Mutations in a nanobody designed against a Sphingomonadaceae ferredoxin domain oxidoreductase

The nanobody covers a mixed surface on a ferredoxin domain oxidoreductase from Sphingomonadaceae. Strands present a leucine and a tyrosine, bordered by an acidic loop and helix and by loops with exposed backbone groups. All structures and changes in binding described here are computed predictions, and none is a measurement.

Target sequence: MVSIESEVAIITADLEVVLGGTDHNLSWSSAHSLVAVMLQADLTPPFSCLVGKCGACLCTLVEGQVSMDHNEVLDDGDIAEGYVLGCQAKPLTPNVKITFD

Starting nanobody, numbered sequentially along the chain rather than by an antibody scheme: QVQLVESGGGLVQAEGSLRLSCLVSGDISSIFAMGWYRQAPGKQREFVARIHRSGRIDYADSVRGRFTISKDNSKKTLYLQMGSLQPEDTAVYYCRLLAYGDYWGQGTQVTVSS

In the starting model, binder Phe32 in CDR1 and Leu98 in CDR3 rest against target Leu58 and Tyr83. Binder Tyr37, Arg50 and Arg96 engage the target's Asp75 and Asp78 between them, while His52, Ser54 and Arg56 of CDR2 gather around target Glu81. This design is the initial running best, and each mutant is built on and compared with the running best of the moment.

The mutant Arg53Val/Arg96Tyr/Tyr100Ser ranks far worse. In the starting design, binder Arg53 hydrogen-bonds to the backbone of target Asp101, Arg96 forms a salt bridge with target Asp78, and Tyr100 lies against target Pro46 and Leu58. The mutant has no reliable modelled pose, and the loss cannot be assigned to any one mutation.

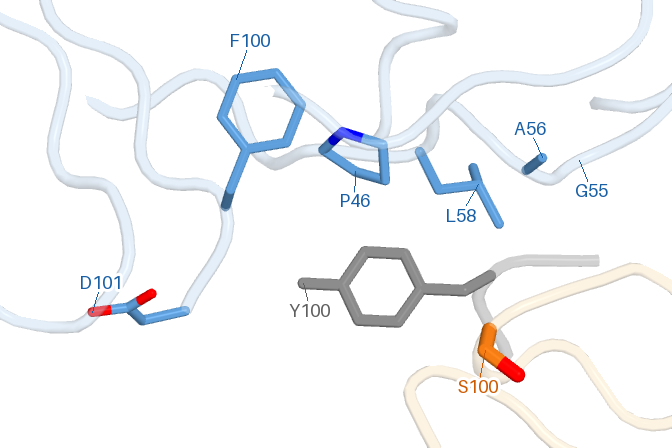
Tyr100Ser laid onto the earlier pose near target Pro46, Leu58 and Phe100, with the old side chain gray, the new one orange and target residues blue. Only one of the repeated predictions is pictured each time, with dashes for its possible hydrogen bonds; the text counts only contacts that most of the models share.

His52Glu/Arg53Lys is predicted to weaken binding greatly. Binder His52 normally sits against target Glu81 and Tyr83 and hydrogen-bonds to the tyrosine. A glutamate here would bring negative charge beside Glu81, so repulsion is plausible, but the mutant's placement is uncertain and the lysine may also contribute.

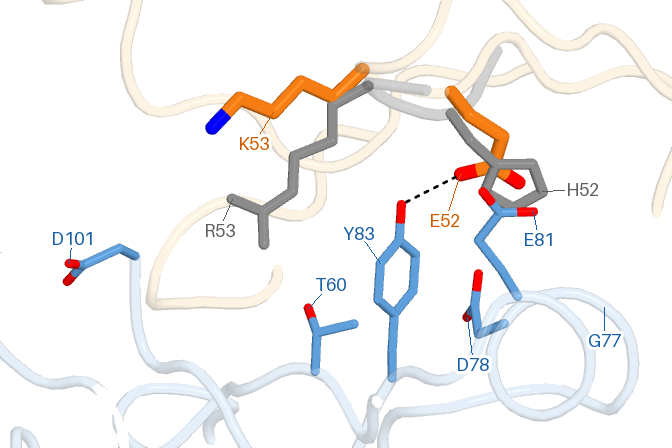
His52Glu/Arg53Lys with target Glu81, Tyr83 and Asp101.

Arg53Tyr, made alone, ranks far below the running best. It removes the arginine that reaches the backbone of target Asp101, and no dependable complex emerges. A rigid aromatic ring may fit poorly where a flexible polar side chain lay.

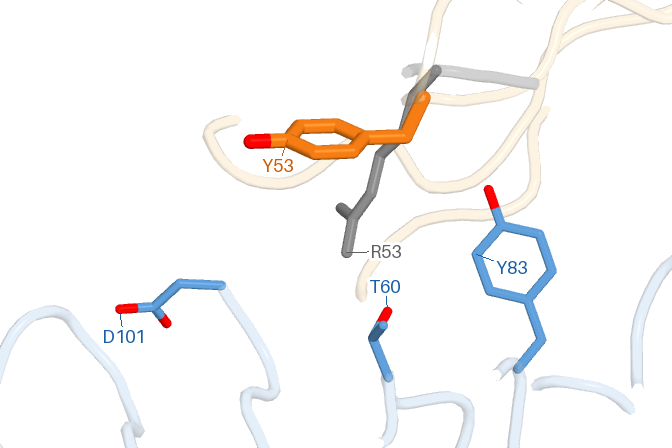
Arg53Tyr with target Thr60, Tyr83 and Asp101.

Arg53Gln/Asp102Glu ranks about the same as the running best and is not carried forward. Binder Gln53 loses the hydrogen bond to target Asp101 and only grazes Tyr83. Binder Glu102 stays against target Val73 and adds a backbone-to-backbone hydrogen bond with Cys54. Arg53 thus appears replaceable, which suggests that the tyrosine's problem is more than a lost bond, although the two mutations here could offset each other.

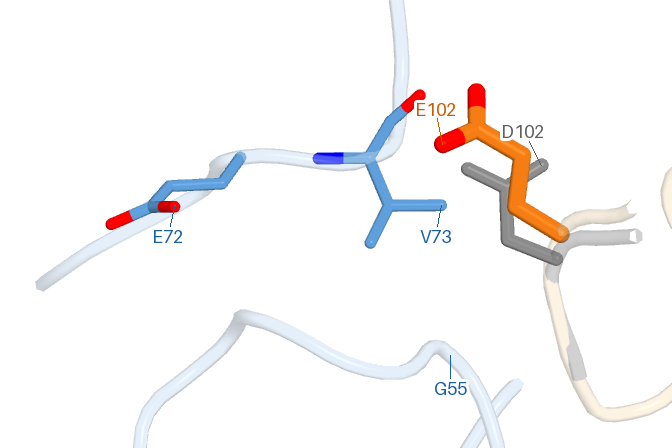
Asp102Glu with target Gly55, Glu72 and Val73.

Phe32Lys/His52Thr/Tyr100Ile is predicted to impair binding. It strips out binder rings that together cover target Pro46, Leu58, Cys59, Glu81 and Tyr83, and it puts a charge where Phe32 meets a largely nonpolar patch. Poorer packing is a reasonable inference, but there is no trustworthy pose to confirm it and no way to separate the mutations.

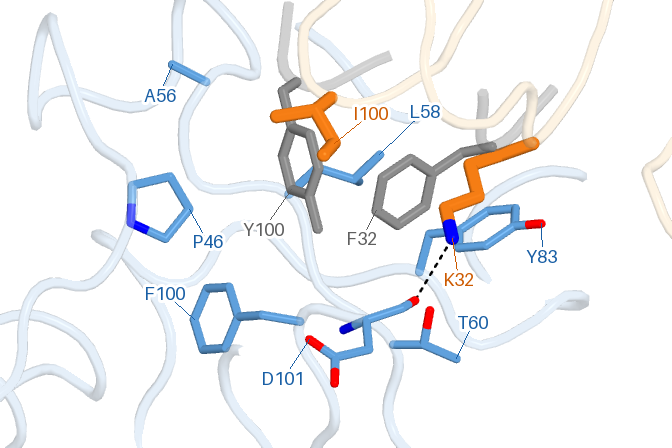
Phe32Lys and Tyr100Ile with target Pro46, Leu58 and Tyr83.

Tyr100Arg is predicted to strengthen binding and becomes the running best. The binder's tyrosine lay against target Pro46 and Leu58 and hydrogen-bonded to the backbone of target Phe100. Arginine keeps the Pro46 and Phe100 contacts and exchanges packing against Leu58 for a hydrogen bond to its backbone. It probably suits this site because its aliphatic stem can lie along the proline while its guanidinium group donates to backbone carbonyls.

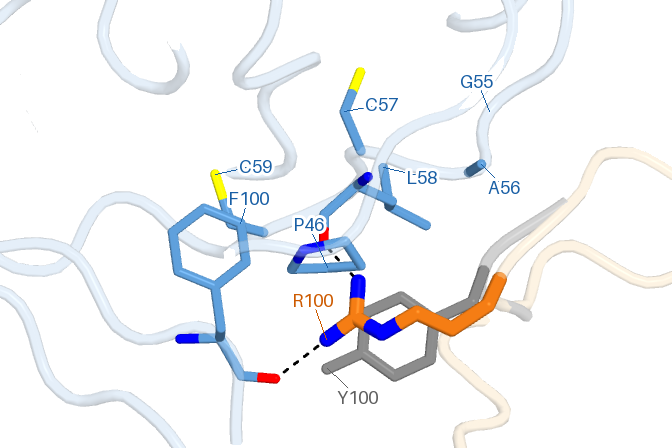
Tyr100Arg with target Pro46, Leu58 and Phe100.

On this new background, Gly101Ser ranks far worse. Binder Gly101 makes a backbone-to-backbone hydrogen bond with target Gly55, whereas the serine mutant cannot be placed with confidence. The close approach may leave no room for a side chain, or CDR3 may need a backbone conformation that glycine adopts more easily than other residues.

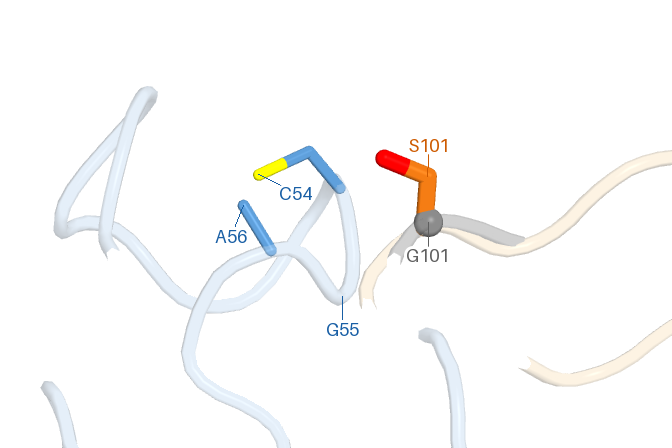
Gly101Ser laid onto the earlier pose beside target Cys54, Gly55 and Ala56.

Phe32Tyr/Leu98Met/Gly101Gln is predicted to impair binding severely and yields no well-defined complex. Binder Phe32 and Leu98 both cover target Leu58 and Tyr83, where an added hydroxyl or a more flexible chain could disturb the fit. However, replacing Gly101 is already costly with serine, so this result says little about the other two mutations.

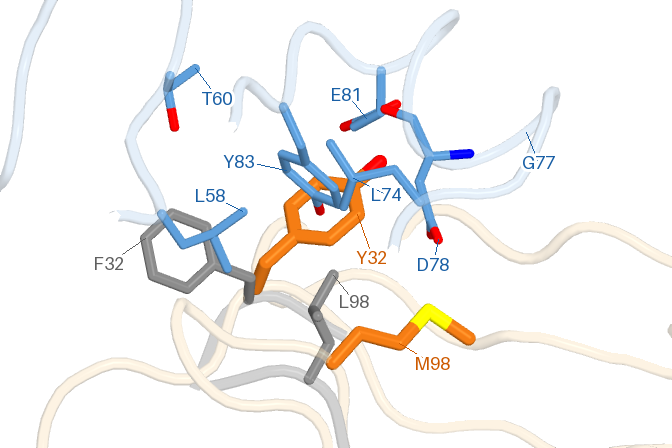
Phe32Tyr and Leu98Met superimposed on the earlier pose, with target Leu58, Leu74 and Tyr83.

With Arg96Lys alone, the design ranks far worse. Binder Arg96 both pairs with target Asp78 and hydrogen-bonds to the backbone of Val73. Lysine keeps the charge, yet the pose becomes uncertain. The likely requirement is the reach and broad hydrogen-bonding head of arginine, which can serve both partners at once.

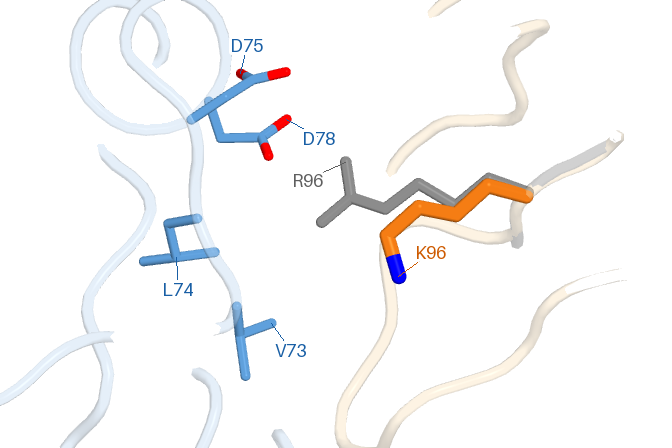
Arg96Lys placed on the earlier pose near target Val73 and Asp78.

Arg96Phe/Ala99Leu/Asp102Phe is predicted to weaken binding sharply. In the running best, binder Ala99 only brushes target Gly55 and Leu58, while Asp102 touches target Val73 and shares a backbone hydrogen bond with Cys54. Larger residues might crowd these sites, though no reliable structure shows it. Phenylalanine also cannot make the polar contacts of Arg96, which may be explanation enough.

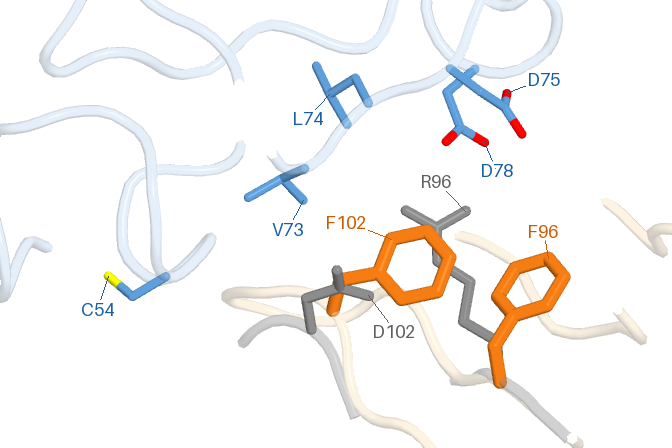
Asp102Phe and Arg96Phe laid onto the earlier pose, with target Cys54, Val73 and Asp78.

The mutant Arg56Val/Leu98Phe ranks much worse. Valine gives up the salt bridge from binder Arg56 to target Glu81, and phenylalanine must fit where Leu98 nestles among target Leu58, Leu74 and Tyr83. Either the lost polar contact or the added bulk could be responsible, and the mutant's own contacts are unresolved.

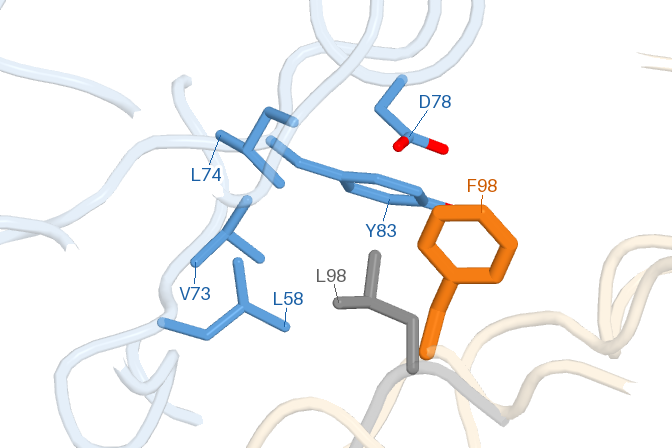
Leu98Phe superimposed on the earlier pose among target Leu58, Leu74 and Tyr83.

Arg50Gln/Ser54Arg/Asp102Trp is predicted to impair binding greatly, with no convincing placement on the target. Glutamine removes the charge that pairs binder Arg50 with target Asp75 and Asp78. Meanwhile, much larger residues replace Ser54, a hydrogen-bond partner of target Glu81, and Asp102, beside target Val73. Lost charge pairing and crowding are both possible causes.

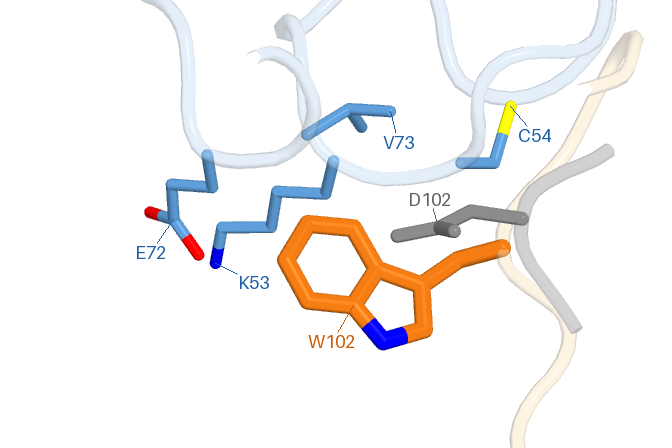
Asp102Trp placed on the earlier pose near target Cys54, Glu72 and Val73.

Arg53Thr/Arg96Ser ranks far below the running best. Both new side chains are probably too short to reach the arginines' partners, target Asp101 for position 53 and target Val73 and Asp78 for position 96. No firm pose is obtained. The result agrees with the sensitivity of Arg96 without isolating it.

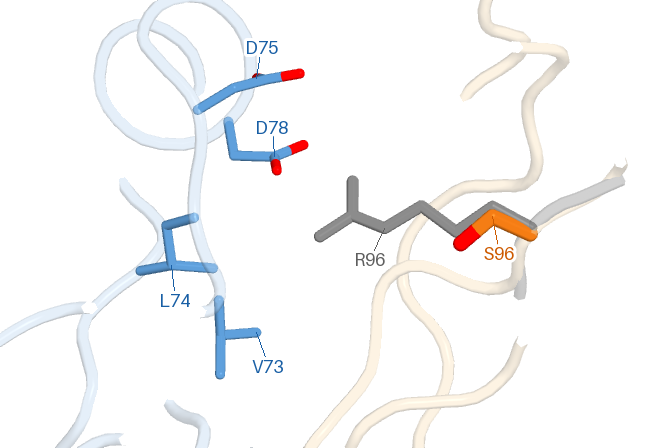
Arg96Ser laid onto the earlier pose, with target Val73, Asp75 and Asp78.

Phe32Ile/Arg96Lys/Asp102Asn is predicted to weaken binding by a wide margin, and its binding geometry is unclear. Isoleucine removes the binder ring that lies against target Leu58, Cys59 and Tyr83. Because Arg96Lys causes a large drop by itself, neither the isoleucine nor the asparagine can be judged here.

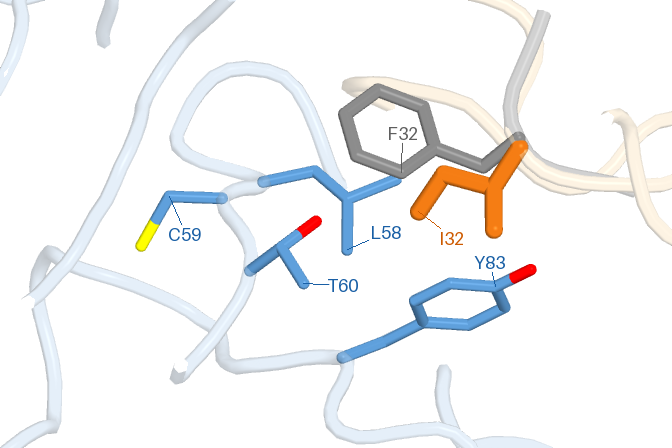
Phe32Ile superimposed on the earlier pose beside target Leu58, Cys59 and Tyr83.

Arg50Lys/Asp102Leu ranks better, and both mutations join Tyr100Arg in the running best. Binder Lys50 keeps the salt bridges to target Asp75 and Asp78 but no longer rests on Gly77. Binder Leu102 stays against target Val73 without the backbone bond to Cys54, and Arg100 gains contact with target Ala56. Leucine plausibly makes a better neighbour for a valine and removes a negative charge near an acidic surface, but the gain belongs to the pair. Lysine is accommodated at position 50 in this mutant, in contrast to position 96.

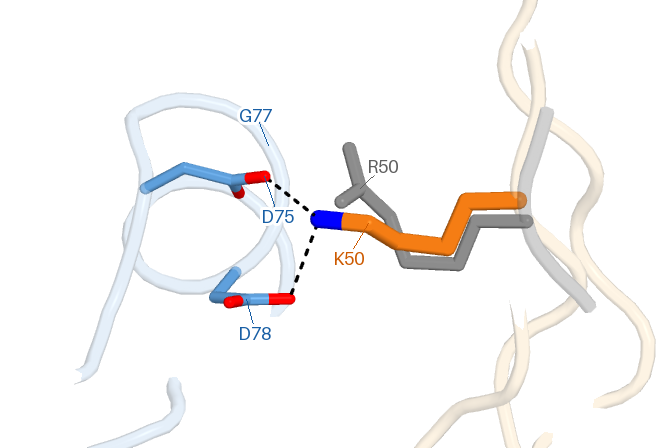
Arg50Lys with target Asp75, Gly77 and Asp78.

Ser54Thr leaves predicted binding essentially unchanged, so the running best keeps serine. Both residues hydrogen-bond to target Glu81, and the extra methyl group of threonine appears neither to help nor to obstruct.

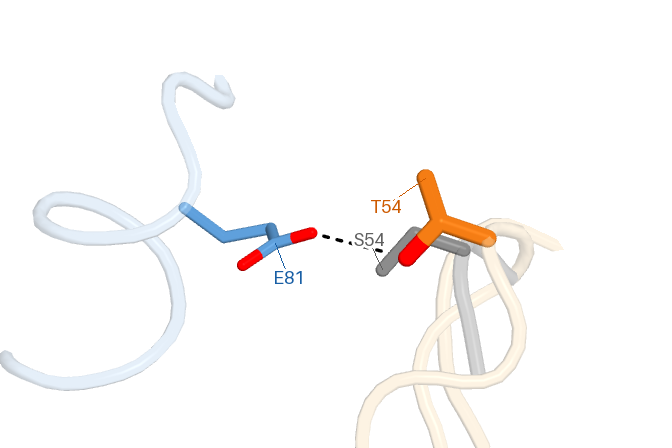
Ser54Thr with target Glu81.

Ser30Asp/Met34Glu/Arg56Asn is predicted to improve binding and becomes the running best. Binder Asn56 replaces the salt bridge to target Glu81 with a hydrogen bond and close packing, and Arg100 gains a hydrogen bond to the backbone of target Ala56. A compact amide may fit beside Glu81 better than a long arginine does. Binder positions 30 and 34 make no persistent contact with the target before or after, so the contacts do not explain any part they play, and Asn56 cannot take sole credit.

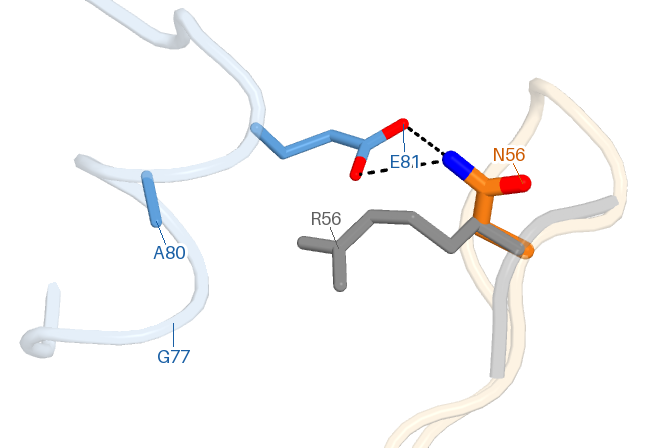
Arg56Asn with target Gly77, Ala80 and Glu81.

The best design overall carries Ser30Asp/Met34Glu/Arg50Lys/Arg56Asn/Tyr100Arg/Asp102Leu. It ranks far better than the starting nanobody, and its interface is predicted with confidence.

Final sequence: QVQLVESGGGLVQAEGSLRLSCLVSGDISDIFAEGWYRQAPGKQREFVAKIHRSGNIDYADSVRGRFTISKDNSKKTLYLQMGSLQPEDTAVYYCRLLARGLYWGQGTQVTVSS

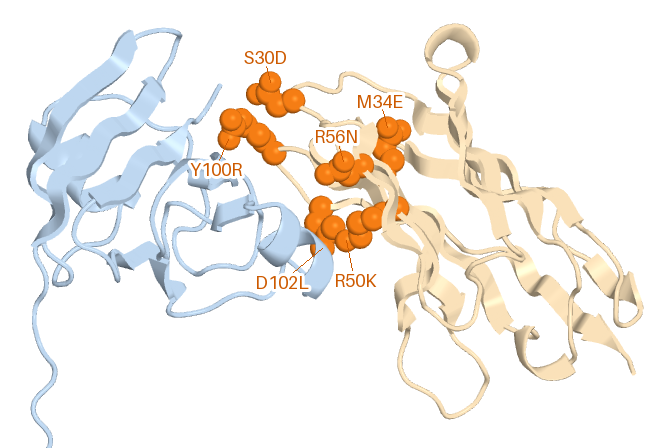
The whole final complex, with the target pale blue, the binder pale orange and side chains that differ from the start shown as orange spheres.

Against this target, the predictions favor a binder that meets Asp75 and Asp78 with positive charge and offers hydrogen bonds to exposed backbone. Single mutations give the clearest evidence, in CDR3. They favor arginine at binder position 96 to span target Asp78 and Val73, glycine at 101 beside target Gly55, and arginine at 100, which in the final model reaches the backbone of target Ala56, Leu58 and Phe100. Combined mutations support lysine at binder position 50 for the aspartates, leucine at 102 against target Val73, and asparagine at 56 beside target Glu81, where serine or threonine at 54 also serves.

The favored designs all keep binder Phe32, His52 and Leu98 over the patch formed by target Leu58 and Tyr83, although these residues are only ever changed in combination. They also keep binder Tyr37, never varied, bonded to target Asp75. The predictions argue against replacing binder Arg96, even with lysine, against adding a side chain at 101, and against tyrosine at 53. More tentatively, they disfavor an acid at 52, extra bulk at 98 and loss of the positive charge at 50.